# Side-chain requirements at the interface of a minibinder and a YCII-related protein

The target is a bacterial YCII-related domain-containing protein. Its binding site combines a helical face, neighbouring strands and the loops around them.

Target sequence: MTTYILTYLGGNQPSDPEEAQKHFEEYRTWLTSLGDAIISPANPLKDTTVISPDGTVTPGSTSEMSGFTIIEANSQQAVIEMAKSCPFLKIGGTLEVSELMQMNTKTKEH

Starting minibinder, 77 residues: SRVEELKEEIIEELVEEFTKDGKFKKEFVRFVAKLFLDQLIKEMEEEGIEDEEVKLRMLKEVKQLLLMYFLMMANNQ

Predicted complex (target, then binder):
């Protein structure tokens, strides 16, 4: 089992409240369908601030990242297949799948 | 009840957070948040969840999902 981060970039507002409600129900259903693979389902980010190489501080985000989900799975391909069915894509969002290669709290190999 | 009180607090917090910039309409945020929280409470009843502290914890976890969801929709600016 390997840990992956699924990052949410961009996305658009649904056209009206009923579309938003339907889309959110799809999103929650999708999360539930992943079952025990979900380690941390919602890690929302707000007030993102950019620090430029010259030390300039500006509000916003260069990546449009809103947050991320932490997933444990047997392979990156399995996480990619989960991501392909994520409703965030339907609202024009982009997903990135990355492996968390090493963590200090992981079991050490001998 | 404490569950209904926390539900209304969550809705008001989400409305305040996501409408102060004018990116979302109050009606939109309230409708989506209320519908999902009401659905969660109905699911608690159907699953026979009776412990009030468990219910309150479940509401707080769903609050995190709702925060995430509204942020996902806000990135088109």
């Amino acid at each position: 089992m390997t840990t992956y981060i699924l990052t949410y970039l961009g996305g658009n507002q649904p056209s009206d409240p009923e579309e938003a409600q339907k889309h959110f129900e799809e999103y929650r259903t999708w999360l539930t369908s992943l079952g025990d693979a979900i380690i941390s389902p919602a890690n929302p980010l707000k007030d993102t601030t950019v620090i430029s190489p010259d030390g300039t501080v500006t509000p916003g985000s260069t990546s449009e990242m809103s947050g991320f989900t932490i997933i444990e799975a047997n392979s990156q391909q399995a996480v990619i297949e989960m991501a392909k069915s994520c409703p965030f894509l339907k609202i024009g969002g982009t997903l990135e799948v990355s492996e968390l290669m090493q963590m200090n709290t992981k079991t050490k190999e001998h | 009840s404490r569950v209904e009180e926390l539900k209304e607090e969550i809705i008001e917090e989400l409305v305040e957070e996501f409408t102060k910039d004018g990116k979302f309409k109050k009606e939109f945020v309230r409708f989506v948040a209320k519908l999902f929280l009401d659905q969660l409470i109905k699911e608690m009843e159907e699953e026979g969840i009776e412990d009030e502290e468990v219910k309150l914890r479940m509401l707080k976890e769903v609050k995190q999902l709702l925060l995430m969801y509204f942020l996902m929709m806000a990135n088109n600016q």

The binder's third helix lies across target Tyr8, Phe24, Tyr27, Ala42, Pro44 and Phe88, while its second helix follows the target helix from Pro17 to Arg28. All structures and outcomes here come from computational prediction, and none is measured in an assay. Each candidate is made from, and compared with, the working design, the highest-ranked sequence up to that point.

## The third helix and its tail

The first candidate changes binder Met68 to Leu. The methionine sits on the third helix, among target Tyr8, Ala42, Pro44, Gly67 and Phe68. The modelled interface improves, and Leu68 is kept. Leucine has much the same neighbours, exchanging target Phe68 for Ser66, and probably fills this pocket with a less flexible side chain.

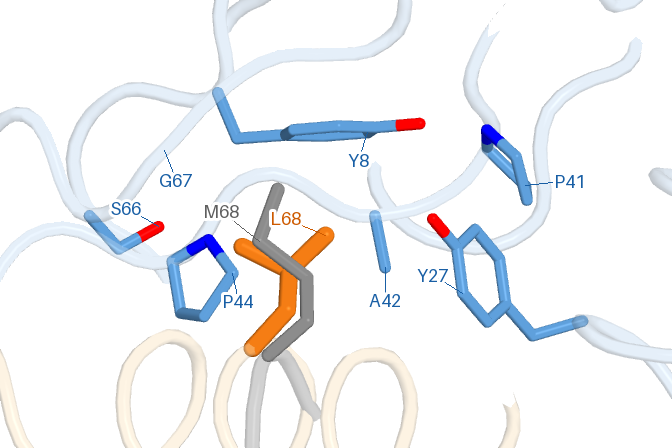
Binder Met68 (gray) to Leu (orange), with target residues including Tyr8, Ala42 and Pro44 in blue. Dashes in these pictures mark polar contacts in a single prediction; the discussion ignores those that don't recur across predictions.

In the same pocket, beside target Tyr8, Ala42 and Pro44, the next substitution is binder Leu68 to Thr. This candidate ranks far lower, so leucine stays. No reliable binding pose emerges, but threonine is plausibly too short and polar for the pocket, and its β-branching is unfavourable in a helix.

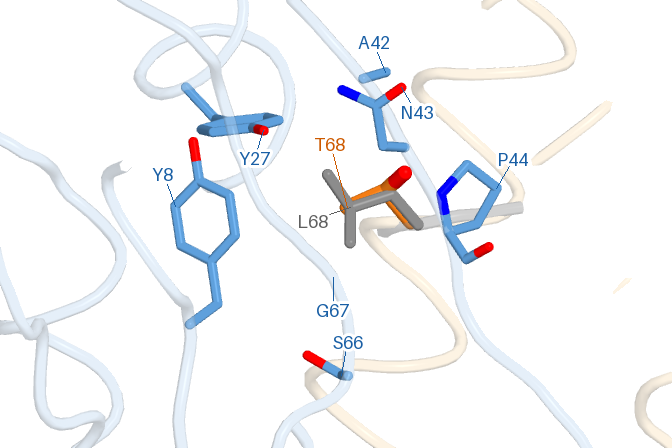
Binder Leu68 to Thr, with target Tyr8, Tyr27, Ala42 and Pro44.

Binder Asn76 to Tyr replaces a tail residue that hydrogen-bonds to target Asn12. The ranking hardly moves, and asparagine is retained. Tyrosine only grazes target Gly11, while a new backbone hydrogen bond between binder Met73 and target Gln13 may offset the lost one.

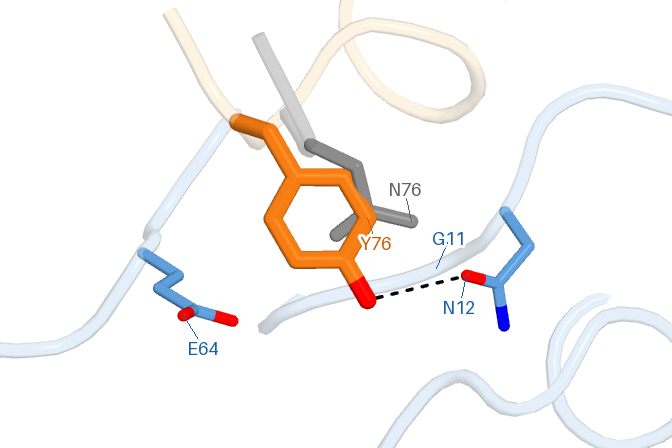
Binder Asn76 to Tyr, with target Gly11, Asn12 and Glu64.

## The target helix and flanking loops

On the binder's second helix, Phe28 to Tyr adds a hydroxyl to a ring resting against target Pro17 and Ala20. The substitution is predicted to strengthen binding greatly and enters the working design. Tyrosine contacts target Gln13, Pro14 and Pro17 and hydrogen-bonds to the Pro14 backbone. That bond may help in this setting, although contacts also shift at binder Phe31, Glu43 and Tyr69, so the gain need not come from the hydroxyl itself.

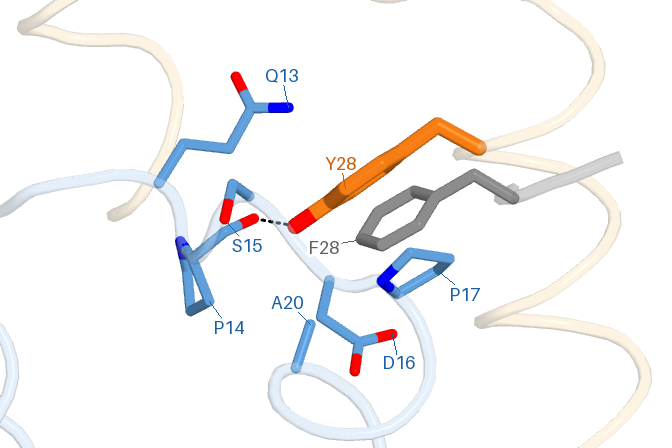
Binder Phe28 to Tyr, with target Gln13, Pro14, Pro17 and Ala20.

Binder Gln39 to Lys alters a second-helix residue that hydrogen-bonds to target Gln21 and Glu25. The candidate ranks higher and is carried forward. Lysine forms a salt bridge with Glu25, and binder Glu43 loses both its unfavourable approach to Glu25 and its bridge to target Arg28. Better local charge balance is a likely explanation.

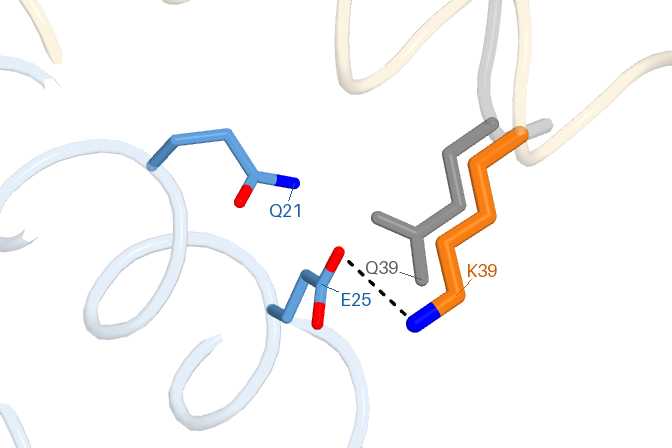
Binder Gln39 to Lys, with target Gln21 and Glu25.

Two binder substitutions then come together, Phe31 to Lys and Leu71 to Gln. The phenylalanine touches target Pro17 and Glu18, and the leucine touches target Pro44. The pair is predicted to be helpful, and both are kept. Lys31 adds a salt bridge to Glu18, while Gln71 hydrogen-bonds to the backbone of target Leu45. Each seems to give a polar target group a suitable partner, but their contributions cannot be separated.

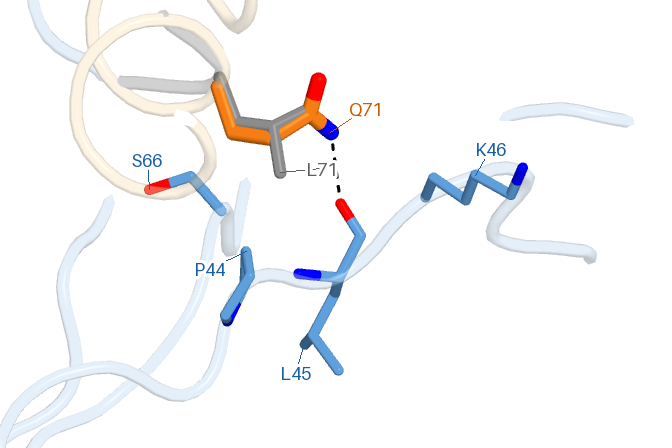
Binder Leu71 to Gln, with target Pro44, Leu45, Lys46 and Ser66.

Binder Asn76 to Gln lengthens the amide side chain bonded to target Asn12. Predicted binding is essentially unchanged, and the working design stands. Glutamine merely brushes target Gly11, Gln13 and Glu64, suggesting that the Asn12 bond contributes little.

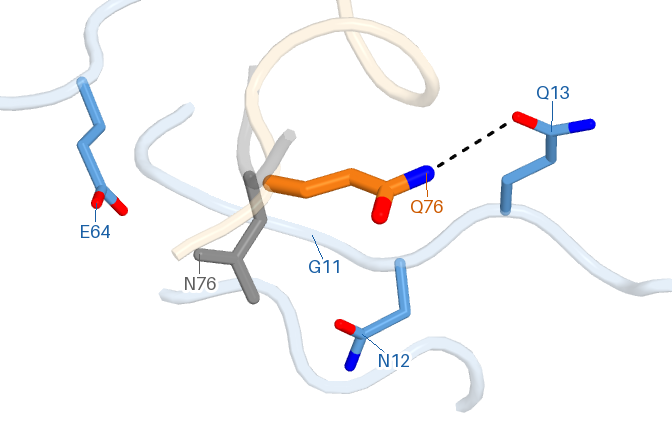
Binder Asn76 to Gln, with target Gly11, Asn12, Gln13 and Glu64.

Binder Leu67 to Tyr enlarges a third-helix residue that leans on target Pro44. The candidate ranks about level and is set aside. Tyrosine meets the same proline, so the larger ring apparently finds no further surface to use.

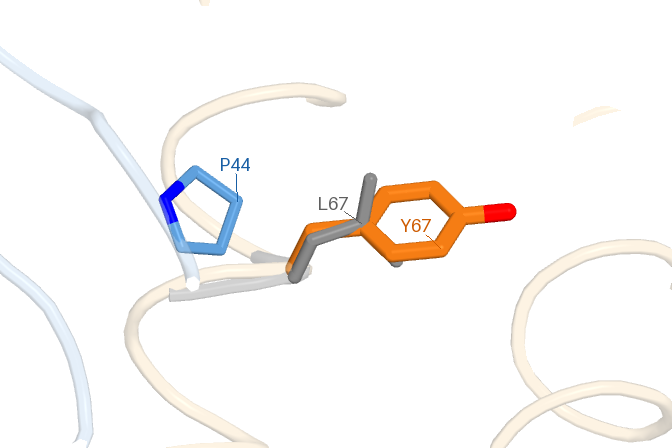
Binder Leu67 to Tyr, with target Pro44.

## The aromatic patch and its rim

The next candidate combines binder Met72 to Leu with Asn76 to Thr. The methionine reaches target Tyr8, Tyr27 and Phe88, and the asparagine bonds to target Asn12. The modelled interface deteriorates, and neither is kept. Leu72 no longer reaches Tyr27, Thr76 has no stable partner, and binder Gln64 and Leu67 lose target Pro44. Since position 76 tolerates other substitutions, the shorter reach at 72 is the likelier cause, though it is not tested alone.

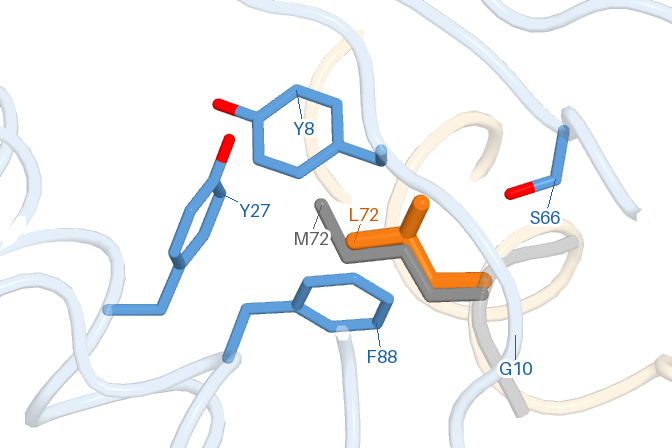
Binder Met72 to Leu, with target Tyr8, Tyr27 and Phe88.

Binder Lys39 to His is paired with Leu65 to Tyr. The lysine bridges to target Glu25, while the leucine nestles among target Phe24, Arg28, Leu31 and Ala42. This candidate is predicted to bind more weakly and is dropped. His39 makes a hydrogen bond in place of the salt bridge, and Tyr65 extends to target Pro41. Either the lost charge or crowding by the larger, more polar ring could be responsible.

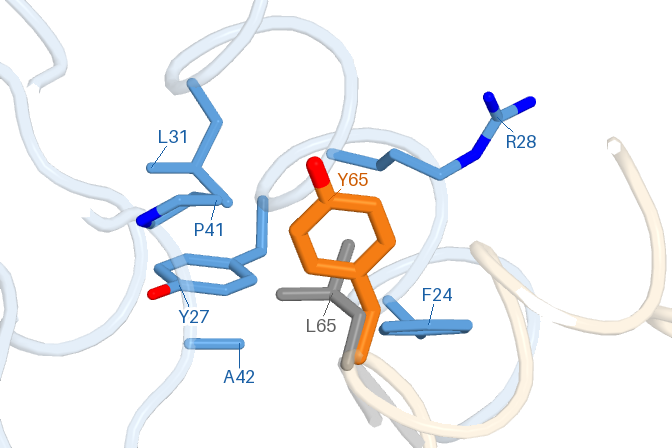
Binder Leu65 to Tyr, with target Phe24, Arg28, Leu31, Pro41 and Ala42.

Binder Lys23 to Ile affects a loop residue in only marginal contact with target Gln13. It is predicted to be harmless but brings no gain, and is not adopted. Isoleucine stays equally peripheral, probably too distant for its chemistry to matter.

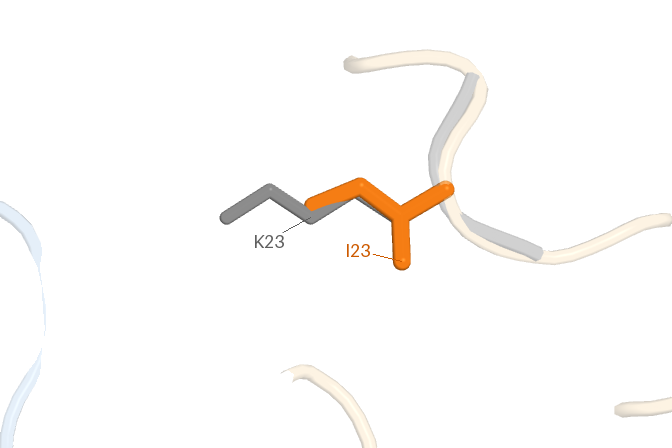
Binder Lys23 to Ile, with no target residue near enough to draw.

Binder Leu35 to Phe comes with Tyr69 to Phe. The leucine lies against target Glu18 and Gln21; the tyrosine contacts target His23 and Phe24 and hydrogen-bonds to His23 and the Ala20 backbone. The pair ranks lower and is discarded. Phe69 keeps the ring contacts without the hydrogen bonds, while Phe35 and binder Lys31 both lose Glu18. This comparison alone cannot say which loss matters.

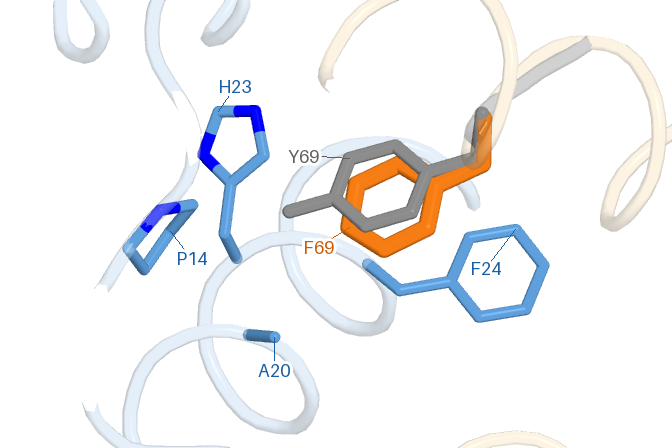
Binder Tyr69 to Phe, with target Pro14, Ala20, His23 and Phe24.

## Along the target helix

Binder Phe36 to Ala removes a second-helix ring that contacts target Phe24, Glu25 and Arg28. The candidate is predicted to bind more tightly and becomes the working design. Alanine touches only Phe24; binder Glu43 regains its salt bridge to Arg28, and binder Lys39 loses its bridge to Glu25. The ring may have crowded this face, with the smaller residue letting Arg28 settle beside the glutamate.

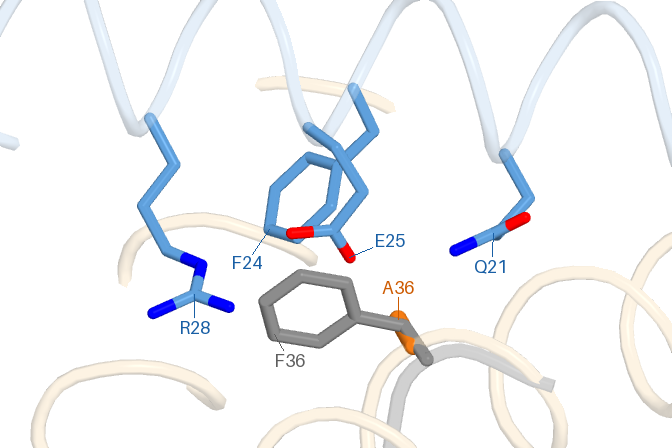
Binder Phe36 to Ala, with target Gln21, Phe24, Glu25 and Arg28.

Binder Lys39 to Tyr replaces a residue that now touches target Glu25 without a salt bridge. The modelled interface is about as good as before, and lysine stays. Tyrosine also rests against Glu25, which suggests that charge matters little here once the bridge is gone.

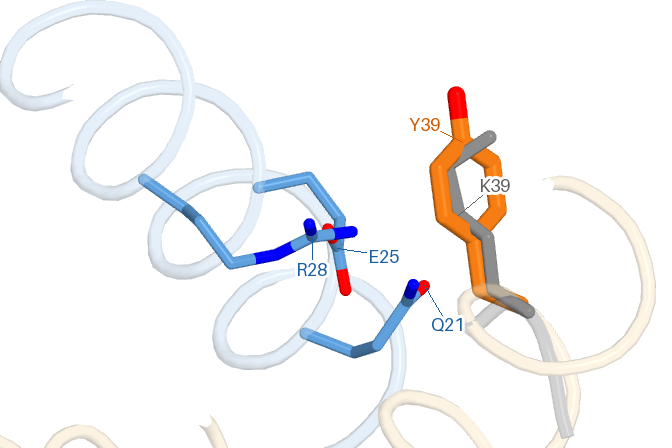
Binder Lys39 to Tyr, with target Gln21, Glu25 and Arg28.

Binder Tyr28 to Phe restores the starting residue, removing the hydroxyl bonded to the backbone of target Pro14. The rank is much the same, and tyrosine remains. Phenylalanine settles against target Gln13, Asp16, Pro17 and Ala20. The earlier large gain may depend on surrounding residues that have since changed; the contacts do not explain the difference.

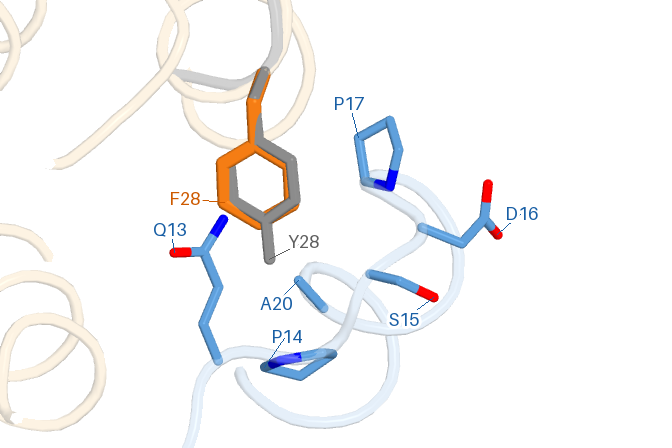
Binder Tyr28 to Phe, with target Gln13, Pro14, Asp16, Pro17 and Ala20.

Binder Tyr69 to Phe is now made alone, at the residue that hydrogen-bonds to target Ala20 and His23. Its predicted effect is neutral, and it is not carried forward. The ring still contacts target Ala20, His23 and Phe24, which seems sufficient. This points to Leu35 to Phe as the cost in the earlier pair, although the working design has changed in between.

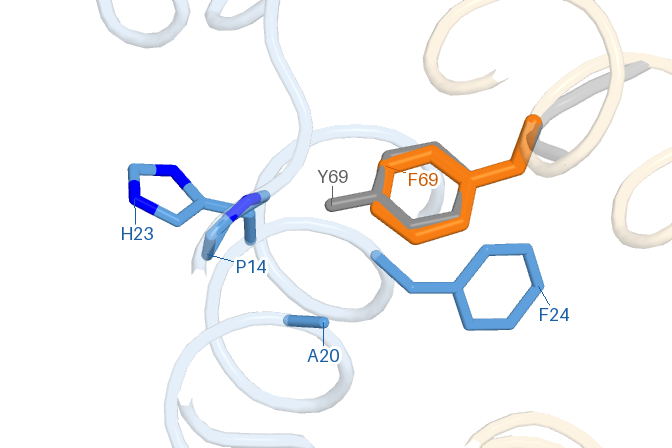
Binder Tyr69 to Phe, beside target Ala20, His23 and Phe24.

Binder Val32 to Leu enlarges a second-helix residue touching target Pro17 and Gln21. The candidate ranks alongside the working design, which keeps valine. Leucine trades Pro17 for target Ala20, apparently an even exchange.

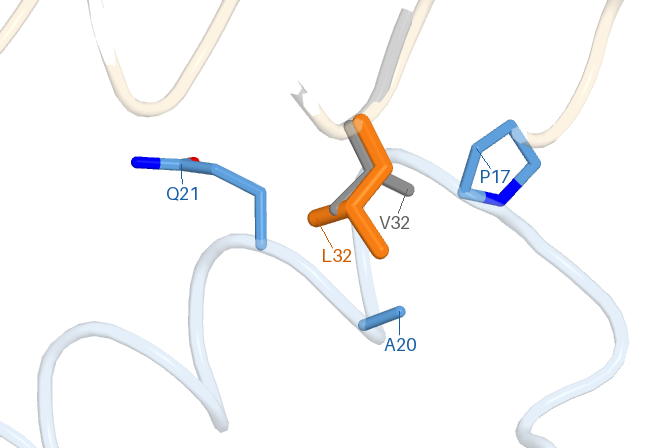
Binder Val32 to Leu, with target Pro17, Ala20 and Gln21.

## Around target Pro44

Binder Leu67 to Arg puts a charge on the residue adjoining target Pro44. Predicted binding changes little, and leucine is retained. Arginine preserves the contact, probably through its aliphatic stem, and the salt bridge from binder Glu17 to target Lys46 disappears at no evident net cost.

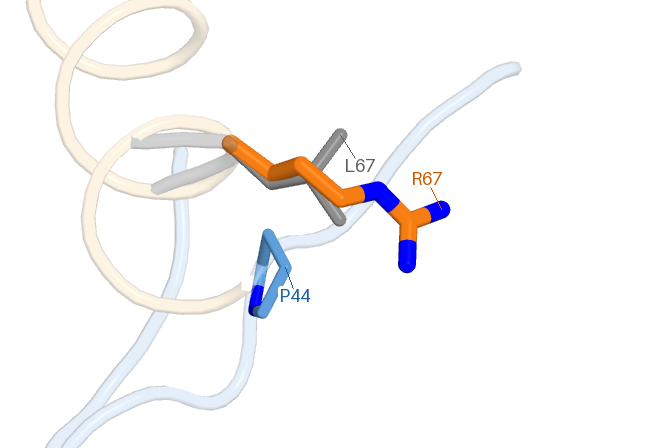
Binder Leu67 to Arg, with target Pro44.

Binder Phe24 to Gln is combined with Leu68 to Val. The phenylalanine, in a loop, lies against target Gln13, and the leucine contacts target Tyr8, Tyr27, Ala42, Pro44 and Gly67. The modelled interface deteriorates sharply, and both are rejected. Gln24 hydrogen-bonds to Gln13, while Val68 retains only Ala42 and Pro44. As with threonine, a short β-branched residue probably underfills the pocket, although a contribution from Gln24 cannot be excluded.

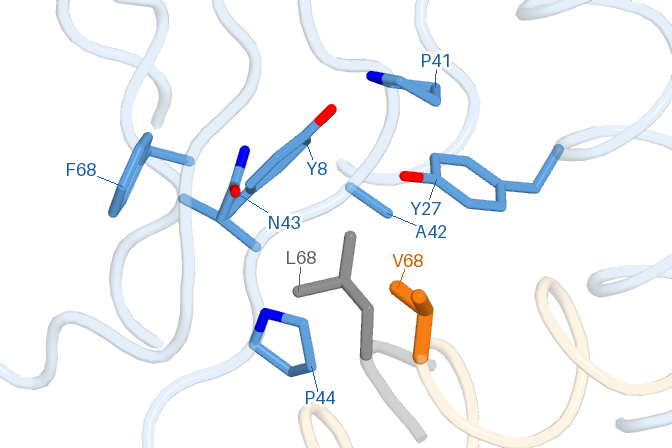
Binder Leu68 to Val, with target Tyr8, Tyr27, Ala42 and Pro44.

## The interface as a whole

The best design overall carries Phe28 to Tyr, Phe31 to Lys, Phe36 to Ala, Gln39 to Lys, Met68 to Leu and Leu71 to Gln. It ranks far higher than the start, and its interface is predicted with confidence.

Final sequence: SRVEELKEEIIEELVEEFTKDGKFKKEYVRKVAKLALDKLIKEMEEEGIEDEEVKLRMLKEVKQLLLLYFQMMANNQ

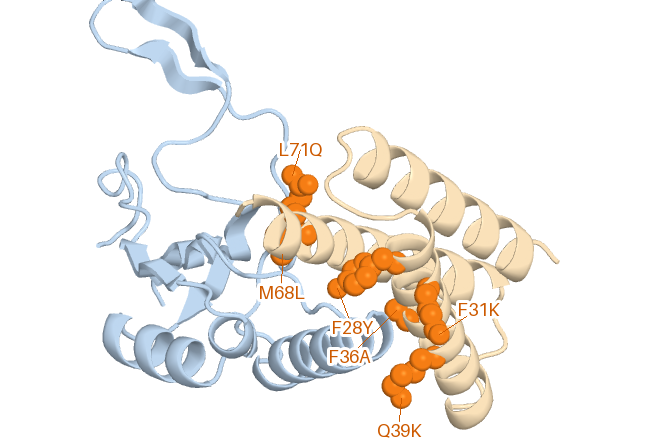
The final complex, with the target pale blue, the binder pale orange and side chains that differ from the start as orange spheres.

The predictions favour a hydrophobic core on the binder's third helix. The clearest preference is for leucine at 68, reaching target Tyr8 and Tyr27; short β-branched residues there accompany the largest losses. Leu65 and Met72, like Leu35 on the second helix, seem best retained, although that evidence comes from paired substitutions. Either tyrosine or phenylalanine serves at binder position 69. The same holds at 28 in the final design, though tyrosine is the safer choice given its advantage in an earlier setting.

Around this core, the modelled interface prefers a small residue at binder position 36 to a bulky ring, and benefits from polar partners at the rim: Lys31 near target Glu18 together with Gln71 at the backbone of target Leu45, and lysine over glutamine at 39, where tyrosine does as well once Ala36 is present. Binder positions 23, 32, 67 and 76 tolerate the single substitutions tried but gain nothing from them. The predictions thus favour filling the central pocket and matching the polar rim, while avoiding shortened core side chains and extra bulk against the target helix.